The target was YoeB, a putative mRNA interferase, possibly represented here by a single domain.

Target sequence: MSQKTKLQNKKAATENAQVSFTTIGWEDFEHWRASDTKIHAEICRLIGECMRTPFEGLGKPEPLKGDLSGYWSRRITKEHRFVYYFSAGMLTVIACRYHY

Its site spanned a helix bearing Thr23, Ile24, Glu27 and Asp28, strands bearing Val83, Tyr85, Thr92 and Ile94, and loops bearing Leu68, Tyr71 and Arg97 to Tyr100. The binder was a nanobody of 115 residues, numbered sequentially along the chain rather than by an antibody scheme.

Starting binder: EVQLVESGGGLVQTGDSLRLSCAASGSKSTITIAAWFRQAPGKQRELVARVFGSKDPYYADFAKVRFTISRDTAKQTVYLQMSSLRPEDTAVYYCAVTPKILEYWGQGTQVTVSS

This is the structural model for those sequences.
């Protein structure tokens, strides 16, 4: 198996809907699942949107700056932001509670 | 790789104060997200406080008045100042930091508050 084929297999596997959470992101996600099904559902919608179009679409996605450079943000509500990182077909949920 | 060393826990009495420290080493990255969590016996882990970049910190309701999270970026250290401690604050306290997509946790420091 060539090195190019191995790289392509990694890209294909990555493009097959990989979502991960930091522990902080997971604690936020579980908080919403237990406390507010409407906000939890909105976060799930944003996850799906990120997988389809990581830097455009729902929630007014914007790149963060300064110390937060490399992250992106989408609005969940007025008070809460969905902060994420997307690279190589993998979405990482950094935080989804409170405002930065 | 970042290594976290937690300290400052111990046995104290109701009404006492403690300052927990979480020193990050082996990293060239600025701490972007820092948080303290706690877990009491038989309970789920819960957020105590966190700071996101250089913005104002967030506190859980039980911590808003009594606890303060802070950072010393020169020392790469995160603190949790706890005052007016109560028996229900008894827990293992963990720090977590996220300099990028990698997340690092300390091993926890026990805080026990006697009646």
């Amino acid at each position: 198996m060539s090195q190019k084929t191995k790289l392509q297999n990694k890209k294909a596997a990555t493009e097959n809907a990989q979502v991960s959470f930091t522990t902080i992101g997971w604690e936020d996600f579980e908080h919403w699942r237990a406390s507010d099904t409407k906000i939890h559902a909105e976060i799930c919608r944003l996850i799906g949107e990120c997988m389809r179009t990581p830097f455009e679409g729902l929630g007014k996605p914007e790149p963060l700056k300064g110390d937060l450079s490399g992250y992106w943000s989408r609005r969940i509500t007025k008070e809460h932001r969905f902060v994420y990182y997307f690279s190589a077909g993998m979405l990482t949920v950094i935080a989804c509670r409170y405002h930065y | 790789e970042v290594q976290l060393v937690e300290s400052g826990g111990g046995l104290v009495q109701t009404g006492d104060s403690l300052r927990l420290s979480c020193a990050a080493s082996g990293s060239k990255s600025t701490i972007t997200i820092a948080a303290w969590f706690r877990q009491a016996p038989g309970k789920q882990r819960e957020l105590v406080a966190r700071v996101f970049g250089s913005k104002d910190p967030y506190y859980a309701d039980f911590a808003k008045v009594r606890f303060t999270i802070s950072r010393d970026t020169a020392k790469q250290t995160v603190y949790l100042q706890m005052s007016s401690l109560r028996p229900e604050d008894t827990a293992v306290y963990y720090c977590a930091v996220t300099p990028k997509i990698l997340e690092y946790w300390g091993q926890g420091t026990q805080v026990t508050v006697s009646s």

All structures and effects on binding were computed, so they are plausible estimates rather than measurements.

In the starting complex, the binder's Ile33, Ala35 and Phe37 gathered around target Ile24, while its Arg45 and Arg50 formed salt bridges with target Glu27 and Asp28. CDR2 met the target's C-terminal loop, and CDR3 reached from target Thr23 to Tyr71 and Tyr85. Each mutant carried a single change to the running best, which was initially this starting binder.

## Mutant 1: Thr98→Gln

The predicted effect of Thr98→Gln on target engagement was negligible. In CDR3, the threonine had only grazed target Thr22, Ile24 and Tyr71. The longer glutamine rested against Thr22 and hydrogen-bonded to Tyr71, but binder Arg50 lost its contact with target Tyr98. Gain and loss may have cancelled, and the threonine was retained.

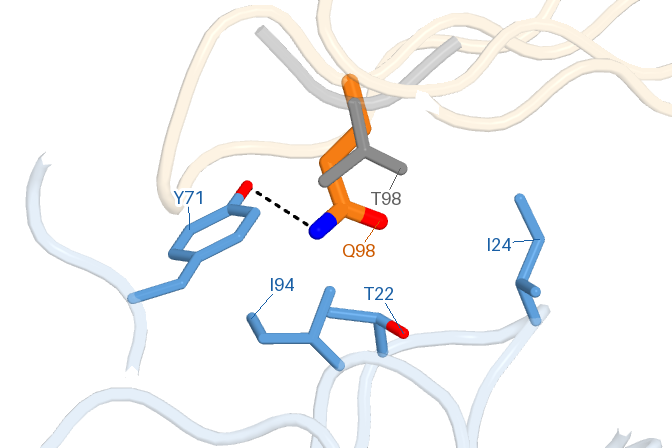
Thr98→Gln is shown with the old side chain in gray, the new one in orange, and target Thr22, Ile24, Tyr71 and Ile94 in blue. The close-ups each come from a single predicted structure, whose polar contacts are dashed; the text goes by what most predictions agree on, which may be fewer bonds.

## Mutant 2: Pro99→Thr

With Pro99→Thr made, recognition of the target was predicted to improve greatly. This CDR3 proline had only brushed target Tyr71, and the threonine made no lasting contact, although binder Ile101 now also reached target Thr92. Proline restricts the backbone and lacks an amide hydrogen, so its removal may have let the loop settle better against the strands. This mutant became the running best.

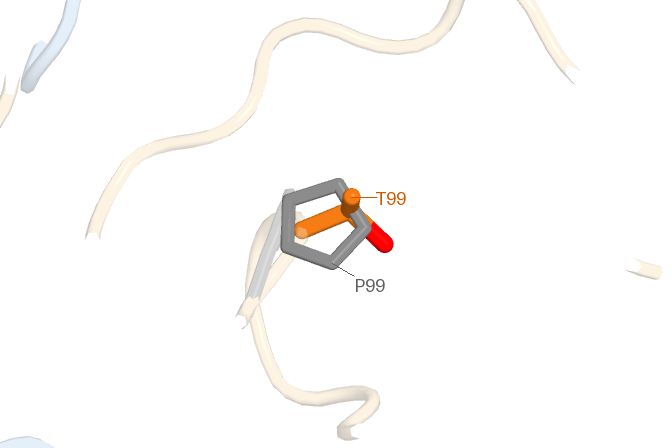
Pro99→Thr is shown with no target residue near enough to be drawn.

## Mutant 3: Ile101→Pro

For Ile101→Pro, the model expected binding to fall. The CDR3 isoleucine had lain against target Tyr85 and Thr92, whereas proline kept only Tyr85. A new contact between binder Lys100 and target Tyr71 did not compensate. The compact ring probably covered less of the strand surface and may have constrained the loop, and the change was discarded.

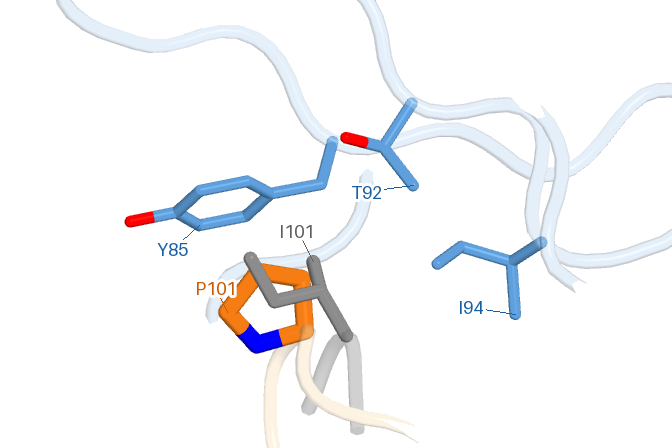
Ile101→Pro is shown beside target Tyr85, Thr92 and Ile94.

## Mutant 4: Glu103→Gly

Carrying Glu103→Gly, the binder was predicted to attach more firmly. The CDR3 glutamate had touched target Thr22 and Thr23 and hydrogen-bonded to Thr23 and to the backbone of Thr23 and Ile24. Glycine merely skimmed the two threonines. Elsewhere, binder Ala96 gained contact with target Ile24, Phe52 with target Leu68, and the Ser54 backbone with target Asp67, while binder Thr30 and Thr32 lost their contacts with Asp67 and Leu68.

Removing the side chain may have let the binder seat itself better against the helix, a gain worth more than the hydrogen bonds. This mutant became the running best.

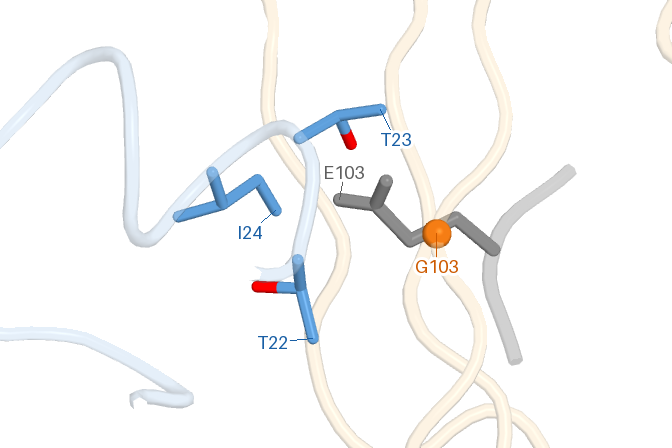
Glu103→Gly is shown beside target Thr22, Thr23 and Ile24.

## Mutant 5: Ile101→Pro

Grafting Ile101→Pro onto the running best, which now included Gly103, loosened its predicted grip. Proline again kept target Tyr85 and gave up Thr92. Binder Thr98 gained contact with target Ile94, and binder Lys100 leaned on target Tyr71 but lost its backbone hydrogen bond to it. The shared loss of Thr92 in both backgrounds suggested that the reach of isoleucine mattered, and it was retained.

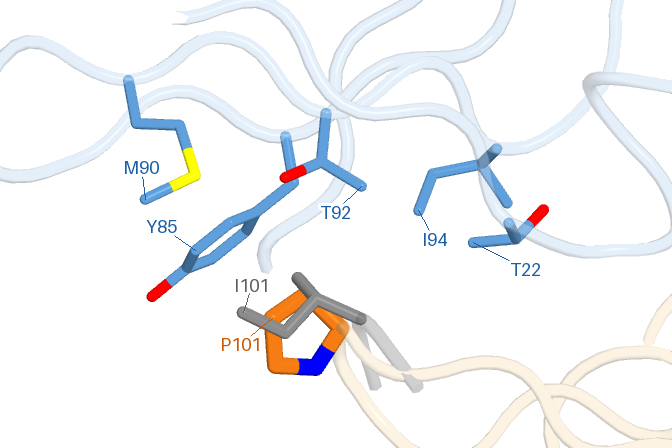
Ile101→Pro is shown among target Thr22, Tyr85, Met90, Thr92 and Ile94.

## Mutant 6: Tyr104→Thr

Tyr104→Thr left predicted target engagement comparable to that of the running best. At this position near the end of CDR3, both residues made only glancing contact with target Thr23. The aromatic ring apparently contributed little, and the change was not adopted.

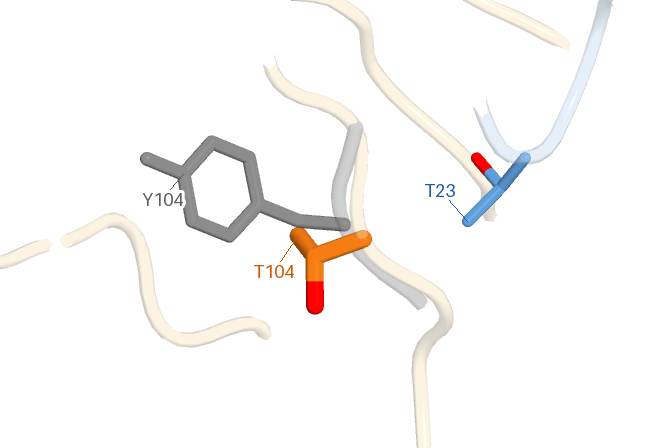
Tyr104→Thr is shown beside target Thr23.

## Mutant 7: Lys55→Ala

With Lys55→Ala in place, recognition was expected to continue essentially unaltered. The CDR2 lysine had lain against target Tyr100, which alanine scarcely reached. Binder Phe52 meanwhile exchanged its contact with target Leu68 for one with His99. The lysine's contact seemed dispensable, but without a gain the running best stood.

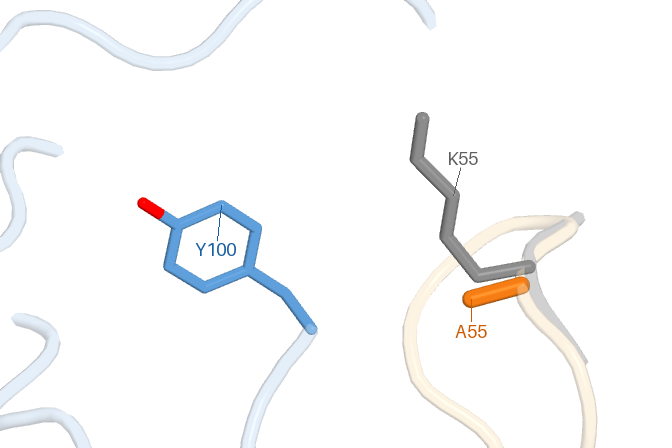
Lys55→Ala is shown beside target Tyr100.

## Mutant 8: Ser54→Asp

For Ser54→Asp, the model expected binding to hold. The CDR2 serine had hydrogen-bonded to target Asp67 through both backbone and side chain. Aspartate, which brought a like charge, barely met Asp67, and binder Phe52 lost contact with target Ala95. These bonds may have been worth little because water could replace them. The serine stayed.

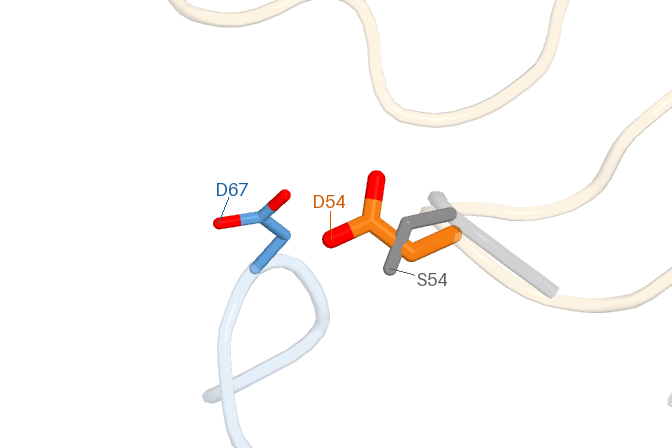
Ser54→Asp is shown beside target Asp67.

## Mutant 9: Tyr58→Phe

Carrying Tyr58→Phe, the binder was predicted to attach with about equal firmness. Both CDR2 rings rested against target Tyr98, which suggested that this contact did not need the hydroxyl group. The change was not carried forward.

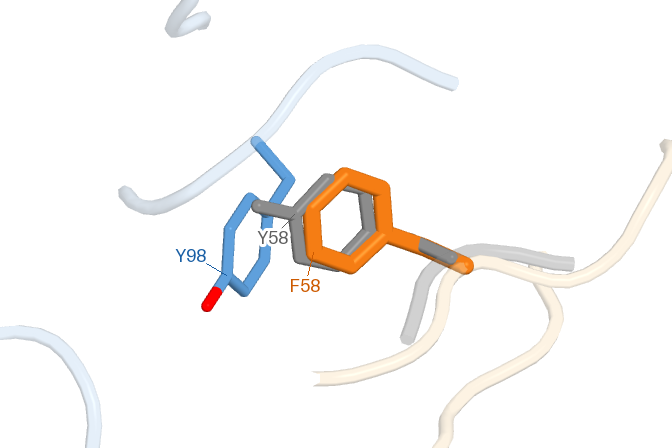
Tyr58→Phe is shown beside target Tyr98.

## Mutant 10: Gly103→Leu

Grafting Gly103→Leu onto the running best greatly loosened its predicted grip. Where glycine had hardly met the target, leucine pressed against target Thr23 and Ile24. However, binder Ile33 parted from target Ile94, Ala96 from target Ile24, and Trp105 from target Glu27.

The leucine probably acted as a wedge. Glutamate had also fared less well than glycine, consistent with a position that offered little room, though the hydrogen bonds of glutamate may have partly paid for its bulk. Glycine was retained.

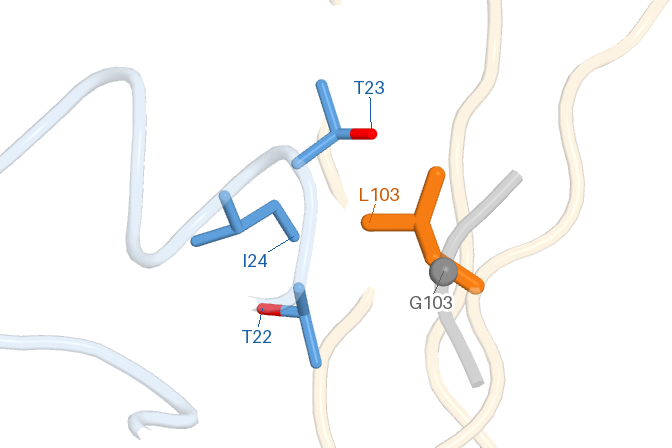
Gly103→Leu is shown beside target Thr22, Thr23 and Ile24.

## Mutant 11: Lys100→Leu

The computed effect of Lys100→Leu on target engagement was minimal. The CDR3 lysine had touched target Tyr85 and hydrogen-bonded through its backbone to target Tyr71. Leucine preserved both interactions and added nonpolar contact with Tyr71. The positive charge thus appeared unnecessary, but the extra contact brought no clear benefit, and lysine remained.

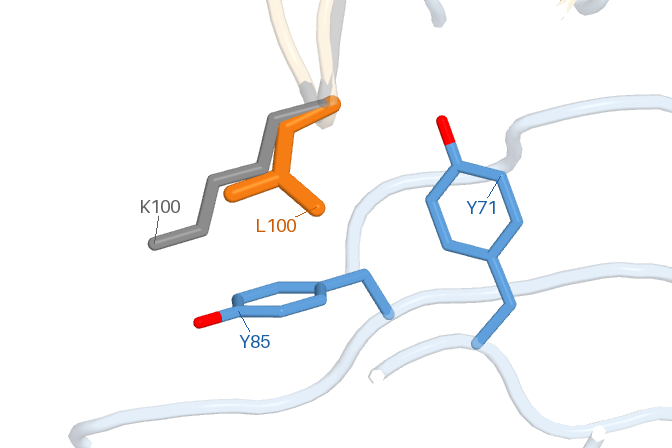
Lys100→Leu is shown beside target Tyr71 and Tyr85.

## Mutant 12: Gly53→Trp

Once Gly53→Trp was made, recognition was predicted to improve. The CDR2 glycine had lightly brushed target Asp67 and Leu68, and tryptophan brushed only Asp67. Binder Phe52 lost contact with target Ala95, and binder Ser54 lost its backbone hydrogen bond to Asp67. The contacts did not explain the gain, although replacing a flexible glycine may have steadied the loop. This mutant became the running best.

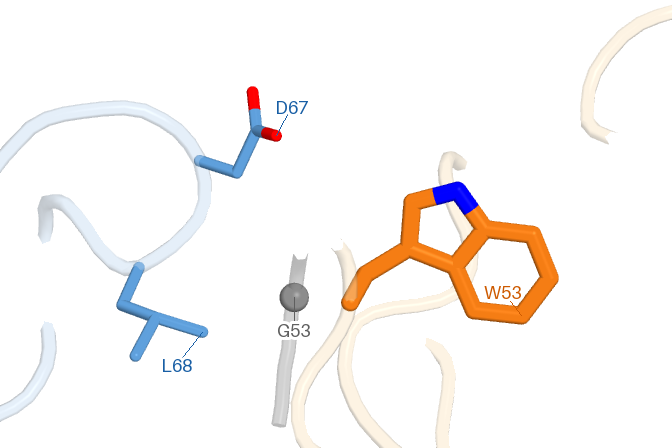
Gly53→Trp is shown beside target Asp67 and Leu68.

## Mutant 13: Thr30→Ser

For Thr30→Ser, the model expected binding to stay about level. Neither residue at this CDR1 position kept a persistent contact with the target, so the lost methyl group presumably had little to influence. The threonine was kept.

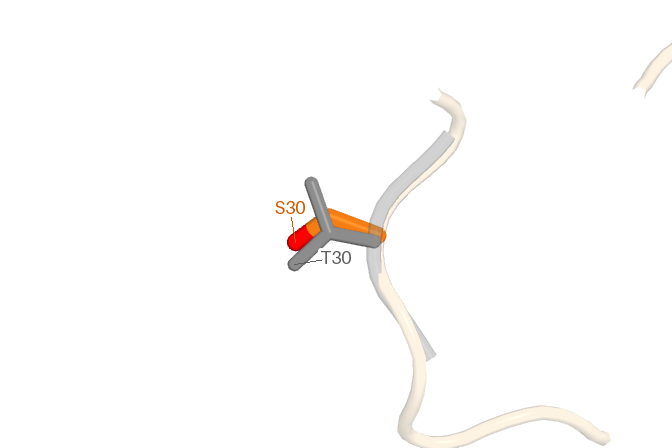
Thr30→Ser is shown with no target residue within drawing range.

## Mutant 14: Phe52→Met

Carrying Phe52→Met, the binder was predicted to attach less firmly. The CDR2 phenylalanine had nestled among target Leu68, Val83 and Tyr100. Methionine touched the same residues, and binder Tyr58 even gained a hydrogen bond to the backbone of target His99. The contacts alone therefore gave no reason for the decline, but a flat, rigid ring may have filled this hydrophobic patch better than a flexible chain. Phenylalanine was retained.

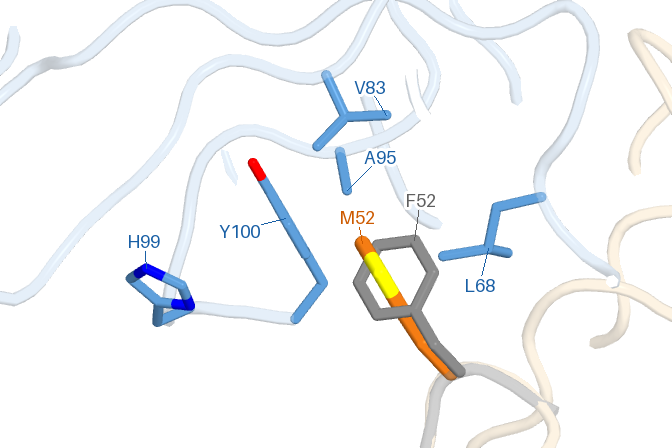
Phe52→Met is shown among target Leu68, Val83, Ala95, His99 and Tyr100.

## Mutant 15: Lys100→Ile

Grafting Lys100→Ile onto the running best weakened its predicted hold on the target. Both residues made the same backbone hydrogen bond to target Tyr71, leaving the decline unexplained by contacts. Unlike lysine and leucine, isoleucine branches next to the backbone, which may have strained CDR3. The inference was tentative, because leucine had been tried before Trp53 was introduced. The change was discarded.

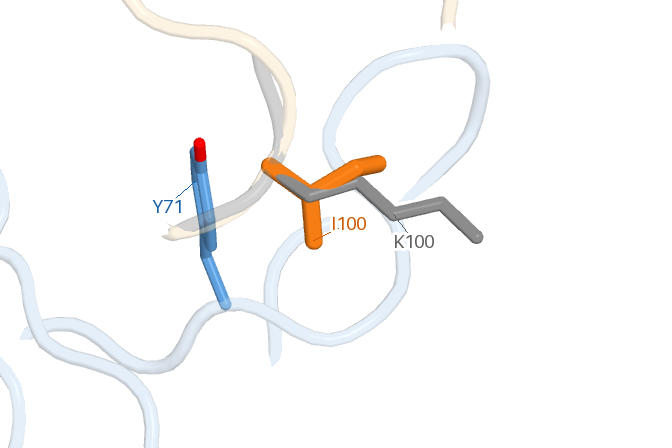
Lys100→Ile is shown beside target Tyr71.

## Mutant 16: Lys28→Ile

Predicted target engagement with Lys28→Ile was similar to that of the running best. Neither CDR1 residue held a stable contact with the target. Elsewhere, binder Phe52 gained contact with target His99 and binder Arg50 lost contact with target Tyr98, with no evident net effect. The lysine stayed.

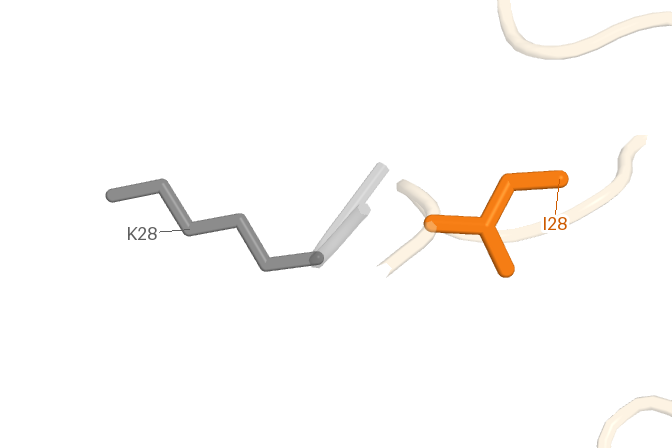
Lys28→Ile is shown with the old binder laid onto the new pose and no target residue near enough to be drawn.

## The final design

The best design overall was mutant 12, which combined Pro99→Thr, Glu103→Gly and Gly53→Trp. It was predicted to bind far better than the starting binder, and its interface was modelled with confidence.

Final binder: EVQLVESGGGLVQTGDSLRLSCAASGSKSTITIAAWFRQAPGKQRELVARVFWSKDPYYADFAKVRFTISRDTAKQTVYLQMSSLRPEDTAVYYCAVTTKILGYWGQGTQVTVSS

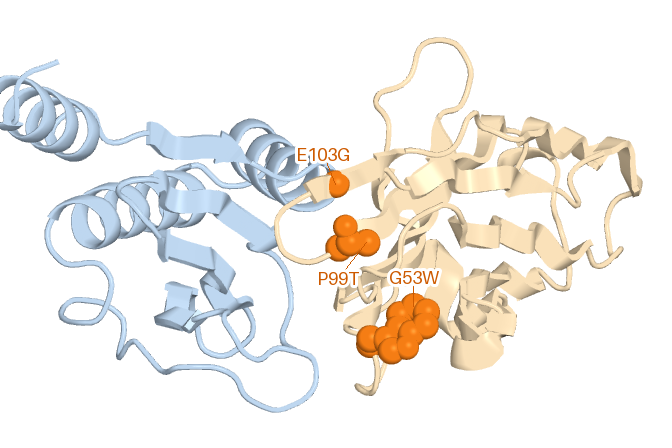
The whole final complex is shown with the target in pale blue, the binder in pale orange, and the side chains that differ from the start as orange spheres.

At the target's helix, the predictions favored a close fit. Binder Ile33, Ala35 and Ala96 surrounded target Ile24, Phe37 and Trp105 met target Glu27, and Arg45 and Arg50 paired with target Glu27 and Asp28. These binder residues were never varied, so their importance was inferred from the structures alone.

Among the binder positions tested, the predictions favored an aromatic ring at 52 against target Leu68, Val83 and Tyr100, and a hydrophobic side chain at 101 long enough to span target Tyr85 and Thr92. Position 100 bonded to target Tyr71 through its backbone and accepted lysine or leucine, while 58 accepted either ring tried against target Tyr98. Glycine at 103, threonine at 99 and tryptophan at 53 were preferred, probably for their effects on fit and loop shape, since none made substantial contact itself. The changes tried at 28, 30, 54, 55, 98 and 104 mattered little.

The predictions argued against proline at 99 or 101, methionine at 52, isoleucine at 100 and, most strongly, a bulky residue such as leucine at 103, where the binder appeared to need room to approach the helix.